Designing a nanobody against the general stress protein CsbD

The nanobody in this tutorial covers a mostly helical surface of the general stress protein CsbD from Chitinophaga. The site draws on both ends of the target chain and mixes aliphatic and aromatic side chains with glutamines and positively charged residues. All structures and binding outcomes described here are computational predictions, and none comes from an assay.

Target sequence: MNIRGYQWSVLKKLLKQRFSELSDEDLVFERGKERELYSRLERKTGKSQEDVARIIKGMQQAYLQQSTLL

Starting nanobody: QVQLVESGGGLVQAGGSLRLSCAASGRTSSILTMAWFRRAPGKEREFVAAIRAGDGRTYYTDSVKGRFTISRDHAKNTVSLQMNSLRPEDTAVYYCAAIGFDLRTERLADSWGQGTRVTVSA

Modelled complex:
């Protein structure tokens, strides 16, 4: 997962709105620990790790798209 | 999903200043960018300034650089446009806009305020 820190600050807010059960502690992102993050989110949300990764990637791509149009 | 309300418009003499504010409500955590646009009488709506969520990067159209400053307050639910050294050419209705991520469709979506009128007299 290639997500900059300033991007992650935004994506965390989107994820908390999408999944009201998530807390800031659930959304700690550390380089090299993506698997732990996906496993934790799968457990908390009931979405597969594949679906969680797809959702996060879509949110990141939307963030990047709008920033290039300006 | 996001409601935007502008305020701060009015009549000001050339060389003067005004500060516009835009209050956002609703699903504001999905906002990726907030922006100001304007429409002068008889002209098309044009981009003025924008501020990106996350890093706060700002963008300005050339005609306002050095005179206008977009900022977001600490709460992130209000964006402001400080307009200095106003000219008659700045006369327009100013619109607040937000580009957000629509959680239902998973696509970008625009939201627009109703506008606030700024008149700059000679």
């Amino acid at each position: 997962m290639n997500i900059r820190g300033y991007q992650w600050s935004v994506l965390k807010k989107l994820l908390k709105q999408r999944f009201s059960e998530l807390s800031d502690e659930d959304l700690v992102f550390e380089r090299g620990k993506e698997r732990e993050l996906y496993s934790r989110l799968e457990r908390k949300t009931g979405k597969s790790q594949e679906d969680v990764a797809r959702i996060i990637k879509g949110m990141q791509q939307a963030y990047l798209q709008q920033s290039t149009l300006l | 999903q996001v409601q935007l309300v502008e305020s701060g418009g009015g009549l000001v003499q050339a060389g003067g200043s005004l500060r516009l504010s835009c209050a956002a409500s609703g699903r504001t955590s999905s906002i990726l960018t907030m922006a100001w646009f304007r429409r002068a009488p008889g002209k098309e709506r044009e981009f003025v300034a924008a501020i990106r969520a996350g890093d706060g990067r700002t963008y300005y159209t050339d005609s306002v650089k050095g005179r206008f400053t977009i900022s977001r307050d600490h709460a992130k639910n209000t964006v402001s446009l400080q307009m200095n050294s106003l000219r008659p050419e700045d006369t327009a209705v100013y619109y607040c806009a937000a580009i957000g991520f629509d959680l239902r469709t998973e696509r970008l979506a625009d939201s627009w305020g109703q506008g606030t009128r700024v008149t700059v007299s000679a």

Numbering is sequential along each chain and follows no antibody scheme. All three of the nanobody's binding loops, the CDRs, meet the target at the start. In CDR1, Leu32 rests against target Tyr63 and Gln66. In CDR2, Arg52 and Ala53 hydrogen bond to that same tyrosine, and in CDR3, Phe101 lies against target Leu14, Met59 and Ala62. Each trial makes its substitutions in the template, the best nanobody so far, and is compared with it.

Trial 1. What does Tyr59Phe + Leu108Phe do to the starting design? Prediction: the variant ranks far lower, and the template stays. Originally, Tyr59 in CDR2 touches target Leu70, while Leu108 in CDR3 sits against target Ala62 and Gln66. The variant cannot be placed reliably on the target, so its contacts are unknown. The missing hydroxyl, the added bulk or both could be responsible.

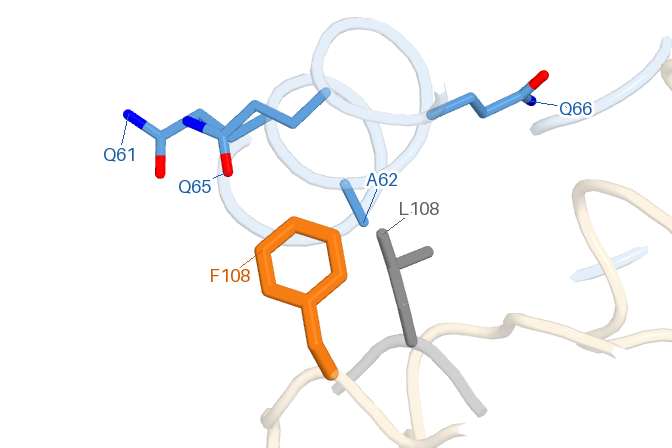
Leu108Phe is shown with the old side chain in gray, the new one in orange, and target Gln61, Ala62, Gln65 and Gln66 in blue. In every panel, a dashed line is a polar contact in that particular model; the text goes by what most predictions agree on, which may be fewer bonds.

Trial 2. How does CDR2 respond to Arg52Leu + Gly54Phe? Prediction: the pair is expected to be severely damaging and is dropped. Leucine cannot reproduce the arginine's hydrogen bond to target Tyr63, and phenylalanine adds a ring where glycine skims target Tyr6, Ser9, Val10 and Tyr63. No trustworthy model of the complex emerges, and the two effects cannot be separated here.

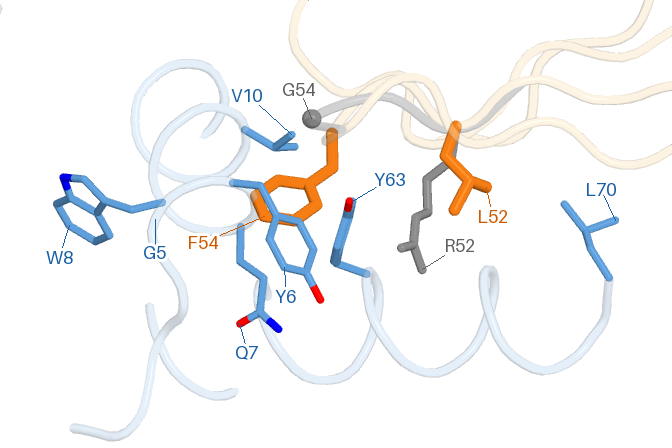
Arg52Leu + Gly54Phe is laid onto the earlier design's pose, with target Gly5, Tyr6, Gln7, Trp8, Val10, Tyr63 and Leu70.

Trial 3. What happens when Ala53Glu adds a negative charge to CDR2? Prediction: computed affinity increases, and this variant becomes the template. Alanine offers only a backbone hydrogen bond to target Tyr63. Glutamate keeps that bond, reaches target Val10 and forms a salt bridge with target Lys13. Its extra reach and complementary charge plausibly account for the gain.

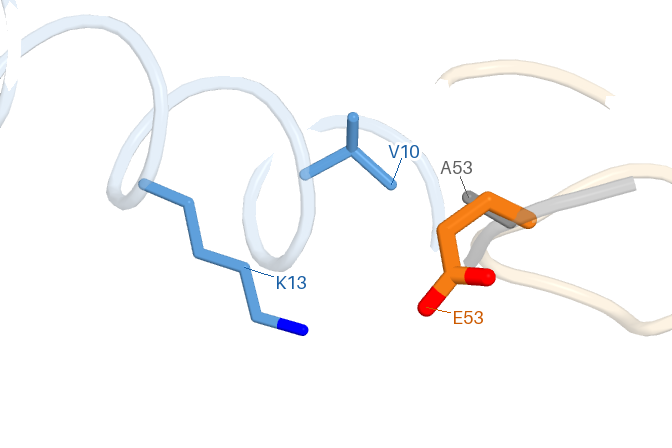
Ala53Glu is shown with target Val10 and Lys13.

Trial 4. Where does Ser29Thr + Leu108Asp rank? Prediction: far below the template, so neither substitution is kept. Ser29 in CDR1 touches target Gln17, and the template's Leu108 now meets target Ala62, Gln65 and Gln66. The variant's binding geometry is uncertain. Partly burying a charge in place of leucine could be costly, though the threonine may also contribute.

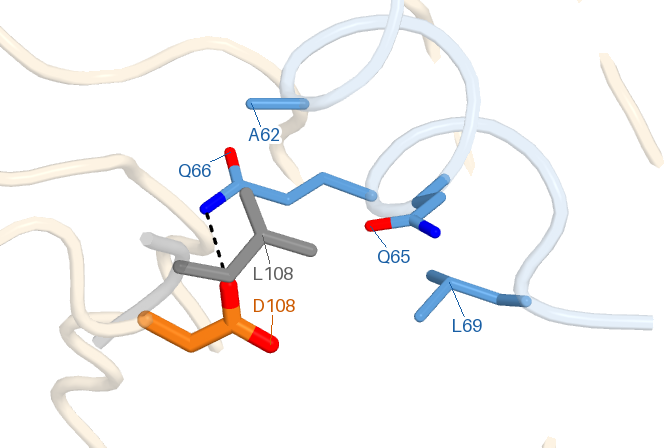
Leu108Asp is shown with target Ala62, Gln65, Gln66 and Leu69.

Trial 5. What comes of placing an aromatic ring in CDR2 with Asp55Tyr? Prediction: modelled affinity decreases sharply, and Asp55 stays. The aspartate lies against target Tyr6. Two tyrosines might seem natural partners, but the variant has no dependable placement, so its contacts cannot tell us whether size or lost charge is the problem.

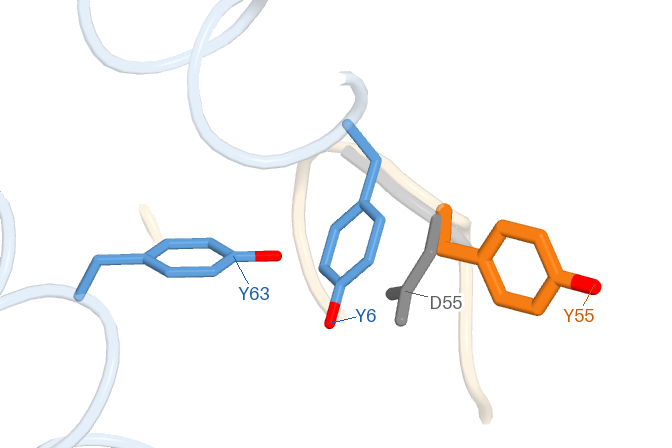
Asp55Tyr is shown with target Tyr6 and Tyr63.

Trial 6. How does Ile99Asn in CDR3 fare? Prediction: it comes out far behind and is discarded. Ile99 only grazes target Gln66 and Leu70, which hardly explains so large a loss, and the variant yields no convincing complex. Isoleucine may support the loop's shape or provide a nonpolar surface that asparagine cannot.

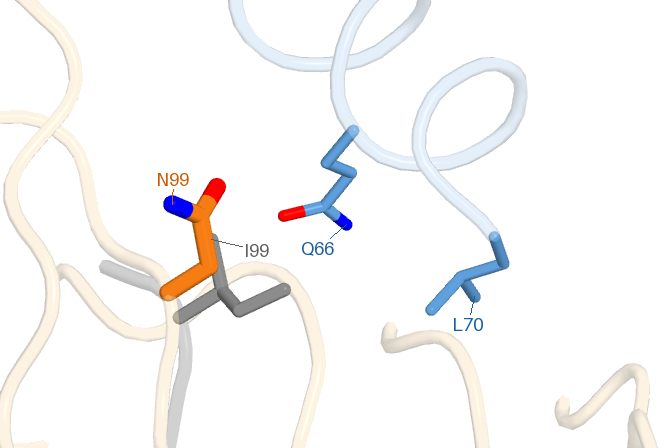
Ile99Asn is shown with target Gln66 and Leu70.

Trial 7. What is the effect of Leu32Phe + Phe101Tyr? Prediction: the pair is expected to be advantageous, and both enter the template. Phe32 keeps leucine's contacts with target Tyr63 and Gln66 and extends to target Val10, Leu14 and Ala62. Tyr101 meets target Leu14, Met59 and Ala62, just as phenylalanine does. Binder Arg52 loses its hydrogen bond to target Tyr63. Broader hydrophobic coverage is a likely reason for the gain, but neither substitution is tested alone.

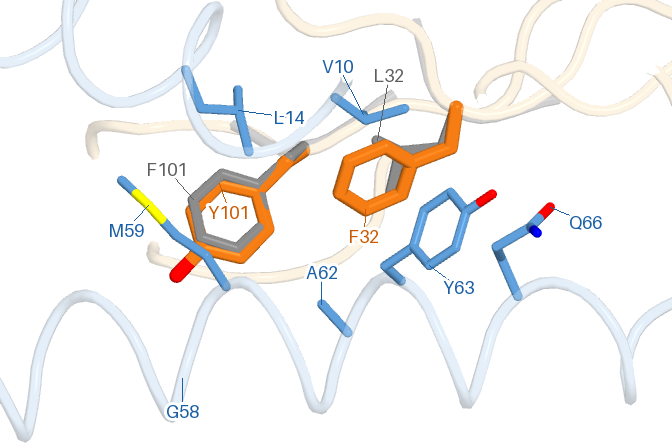
Leu32Phe + Phe101Tyr is shown with target Val10, Leu14, Gly58, Met59, Ala62, Tyr63 and Gln66.

Trial 8. What if Glu53Phe exchanges the charge for a ring? Prediction: the ranking is about the same, and Glu53 stays. In this template the glutamate's only steady contact is the backbone hydrogen bond to target Tyr63, which phenylalanine preserves. The earlier salt bridge therefore seems dispensable. Elsewhere, binder Ser29 gains contact with target Gln17, and binder Arg72 approaches the like charge of target Lys13.

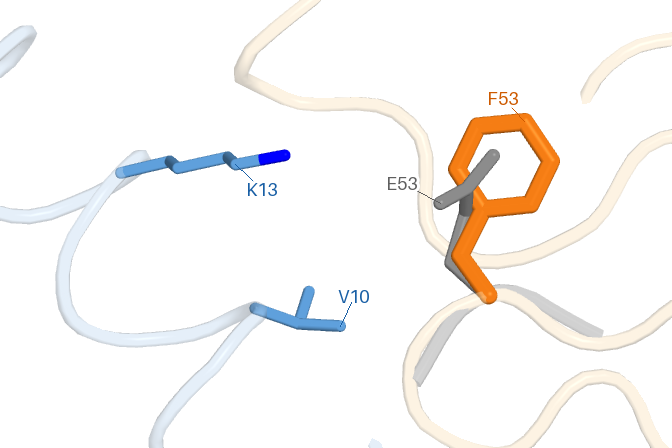
Glu53Phe is shown with target Val10 and Lys13.

Trial 9. How does Arg27Lys in CDR1 compare? Prediction: computed affinity is essentially unchanged, and the template keeps arginine. Either side chain merely brushes target Gln17. Exchanging one positive residue for another at the rim probably leaves the interface much as it is.

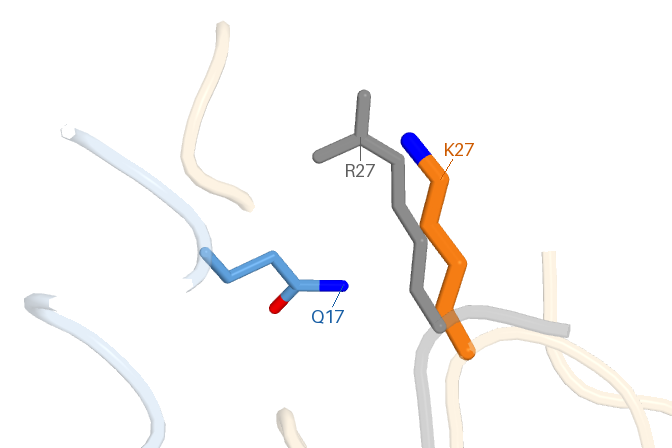
Arg27Lys is shown with target Gln17.

Trial 10. What follows from Leu103Thr in CDR3? Prediction: it is tolerated but brings no clear gain, so Leu103 remains. Leucine lies along target Gln17 and Arg18, whereas threonine touches target Leu14 and Arg18. Binder Arg52 also regains its hydrogen bond to target Tyr63. This partly polar patch appears to accept a smaller, more polar partner.

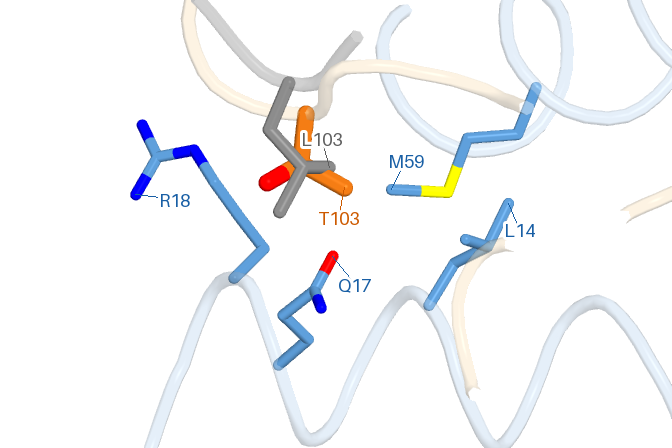
Leu103Thr is shown with target Leu14, Gln17, Arg18 and Met59.

Trial 11. How does the design respond to Arg52Trp? Prediction: modelled affinity decreases greatly, and arginine is retained. Arg52 rests against target Tyr63, but tryptophan meets target Leu70 instead, and binder Ala50 loses its own contact with that leucine. Binder Glu53 recovers its contact with target Val10 and its salt bridge to Lys13, yet these seem unable to offset the rearrangement.

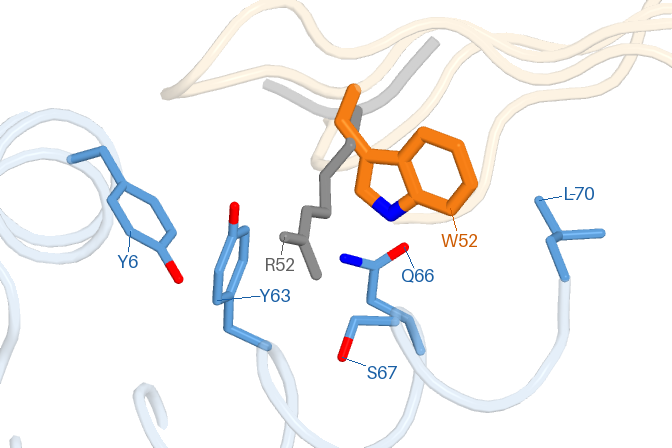
Arg52Trp is shown with target Tyr6, Tyr63, Gln66, Ser67 and Leu70.

Trial 12. What does Thr33Leu in CDR1 change? Prediction: the variant ranks about level with the template, which keeps Thr33. Threonine hydrogen bonds to target Gln66, while leucine makes only glancing contact with it. That bond may be worth little overall, as often happens when both partners could bond to water instead.

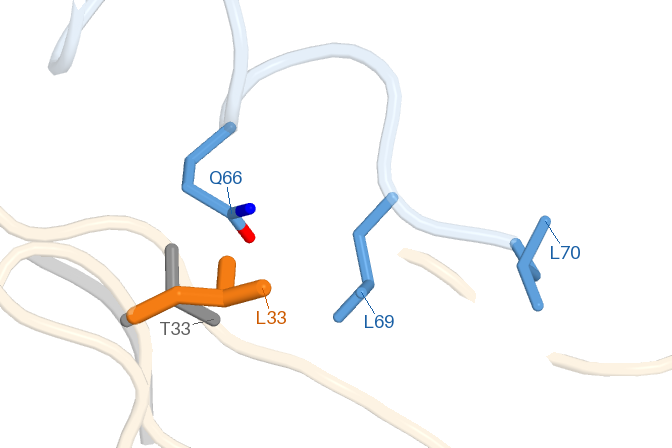
Thr33Leu is shown with target Gln66, Leu69 and Leu70.

Trial 13. Where does Asp110Ile in CDR3 leave the design? Prediction: it comes out ahead and becomes the template. Aspartate has no persistent target contact, whereas isoleucine settles against target Leu69. Binder Phe37, in the framework, gains contact with target Leu70, and binder Arg52 and Tyr59 gain hydrogen bonds to target Tyr63 and Gln66, respectively. Binder Leu108 loses touch with target Gln65. A nonpolar side chain probably suits the target's terminal leucines better than a charged one.

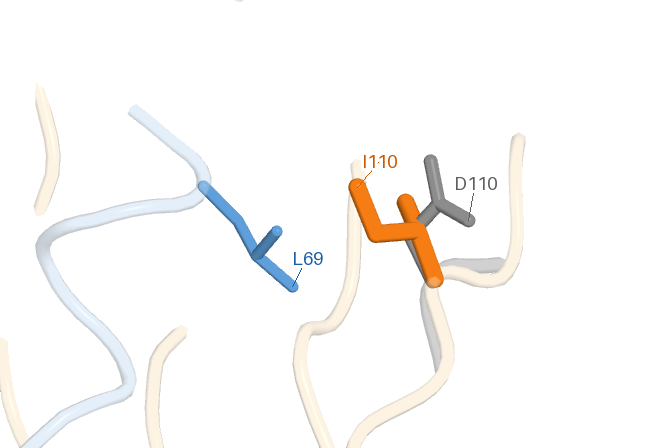
Asp110Ile is shown with target Leu69.

Trial 14. What happens when Gly54Lys introduces a long, flexible side chain? Prediction: computed affinity decreases, and glycine stays. In place of glycine's faint contacts, lysine hydrogen bonds to the backbone of target Tyr6 and touches target Val10. Binder Ser29, Thr33 and Leu108 gain contacts too. However, binder Phe37 and Ala50 lose target Leu70, and binder Arg52 loses its hydrogen bond to target Tyr63. Making room for lysine may shift the nanobody away from more valuable interactions.

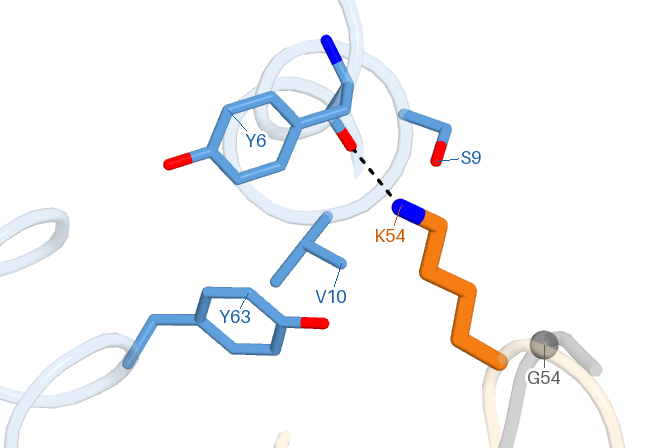
Gly54Lys is shown with the old binder laid onto the new pose, beside target Tyr6, Ser9, Val10 and Tyr63.

Trial 15. How does Arg27Gln + Gly54Trp turn out? Prediction: it ranks much lower and is set aside. Gln27 lacks arginine's light contact with target Gln17. Trp54 presses against target Tyr6 and Val10, while binder Arg52 loses both its bond and its packing with target Tyr63, and binder Phe37 leaves target Leu70. Crowding at position 54 would fit the phenylalanine and lysine variants too, although this pair does not isolate it.

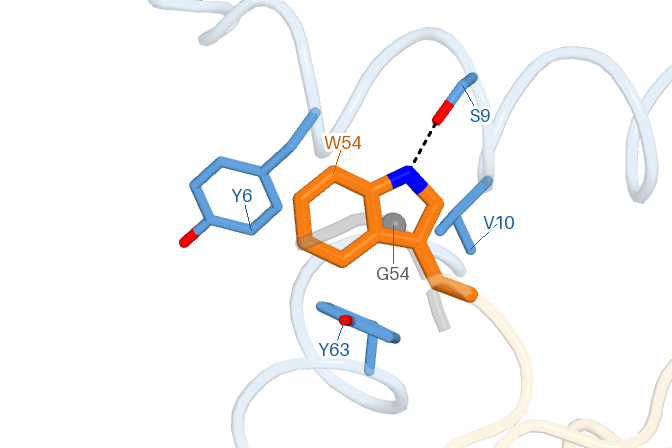
Gly54Trp is shown with target Tyr6, Ser9, Val10 and Tyr63.

Trial 16. What does Arg52Leu do on its own? Prediction: it is expected to be highly damaging, so Arg52 stays. Arginine both lies against target Tyr63 and hydrogen bonds to it, while leucine scarcely reaches target Tyr63, Gln66 and Leu70. Binder Glu53 gains a salt bridge to target Lys13 but loses its backbone bond to Tyr63, and binder Tyr59 loses target Gln66 and Ser67. The arginine appears to help seat the whole of CDR2.

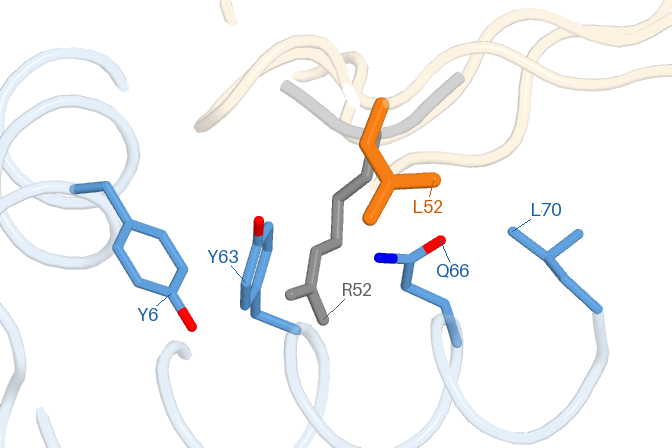
Arg52Leu is shown with target Tyr6, Tyr63, Gln66 and Leu70.

Trial 17. What is the result of Glu53Leu? Prediction: modelled affinity decreases steeply, and glutamate is kept. Leucine lacks the backbone hydrogen bond to target Tyr63 and only brushes target Val10. Binder Phe37 loses target Leu70 and binder Tyr59 loses target Gln66 and Ser67, though binder Leu108 regains target Gln65. Alanine, glutamate and phenylalanine all preserve the backbone bond in their respective designs, so altered loop placement is a likelier cause than lost charge.

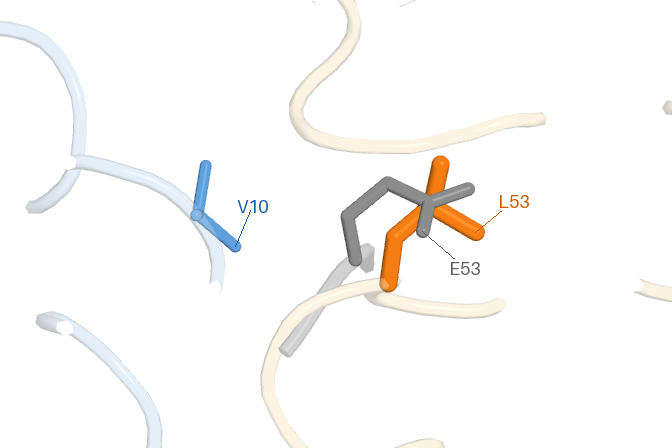
Glu53Leu is shown with target Val10.

The best design overall is the template from trial 13, carrying Leu32Phe + Ala53Glu + Phe101Tyr + Asp110Ile. It ranks far above the start in the prediction, and its interface is modelled with confidence.

Final nanobody: QVQLVESGGGLVQAGGSLRLSCAASGRTSSIFTMAWFRRAPGKEREFVAAIREGDGRTYYTDSVKGRFTISRDHAKNTVSLQMNSLRPEDTAVYYCAAIGYDLRTERLAISWGQGTRVTVSA

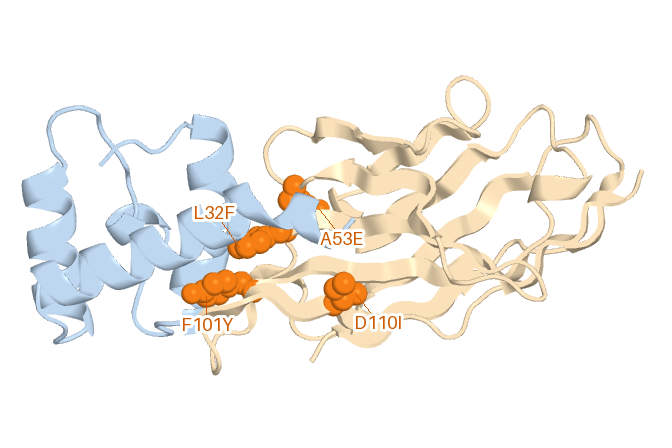
The whole final complex is shown with the target in pale blue, the binder in pale orange and the side chains that differ from the start as orange spheres.

What does this target want from a binder? The predictions favor broad hydrophobic coverage. Aromatic residues at binder positions 32 and 101, tested together as phenylalanine and tyrosine, cover target Val10, Leu14, Met59, Ala62 and Tyr63. Binder Ile99, Leu108 and Ile110 supply aliphatic partners for target Leu69, while binder Phe37, Phe47, Ala50, Tyr59 and Ile99 gather around target Leu70.

In CDR2, the predictions favor a precise fit around target Tyr63 and Tyr6: arginine at binder position 52, a residue at 53 that preserves the backbone hydrogen bond (glutamate, with phenylalanine tolerated), glycine at 54 and aspartate rather than tyrosine at 55. Binder positions 27, 33 and 103 accept the single substitutions tried.

The predictions argue against leucine or tryptophan at binder position 52, leucine at 53, large side chains at 54 and asparagine at 99. Phenylalanine and aspartate at 108 are also suspect, although each appears only in a pair. New contacts tend to be favored only when the nanobody remains well seated on target Tyr63 and the terminal leucines.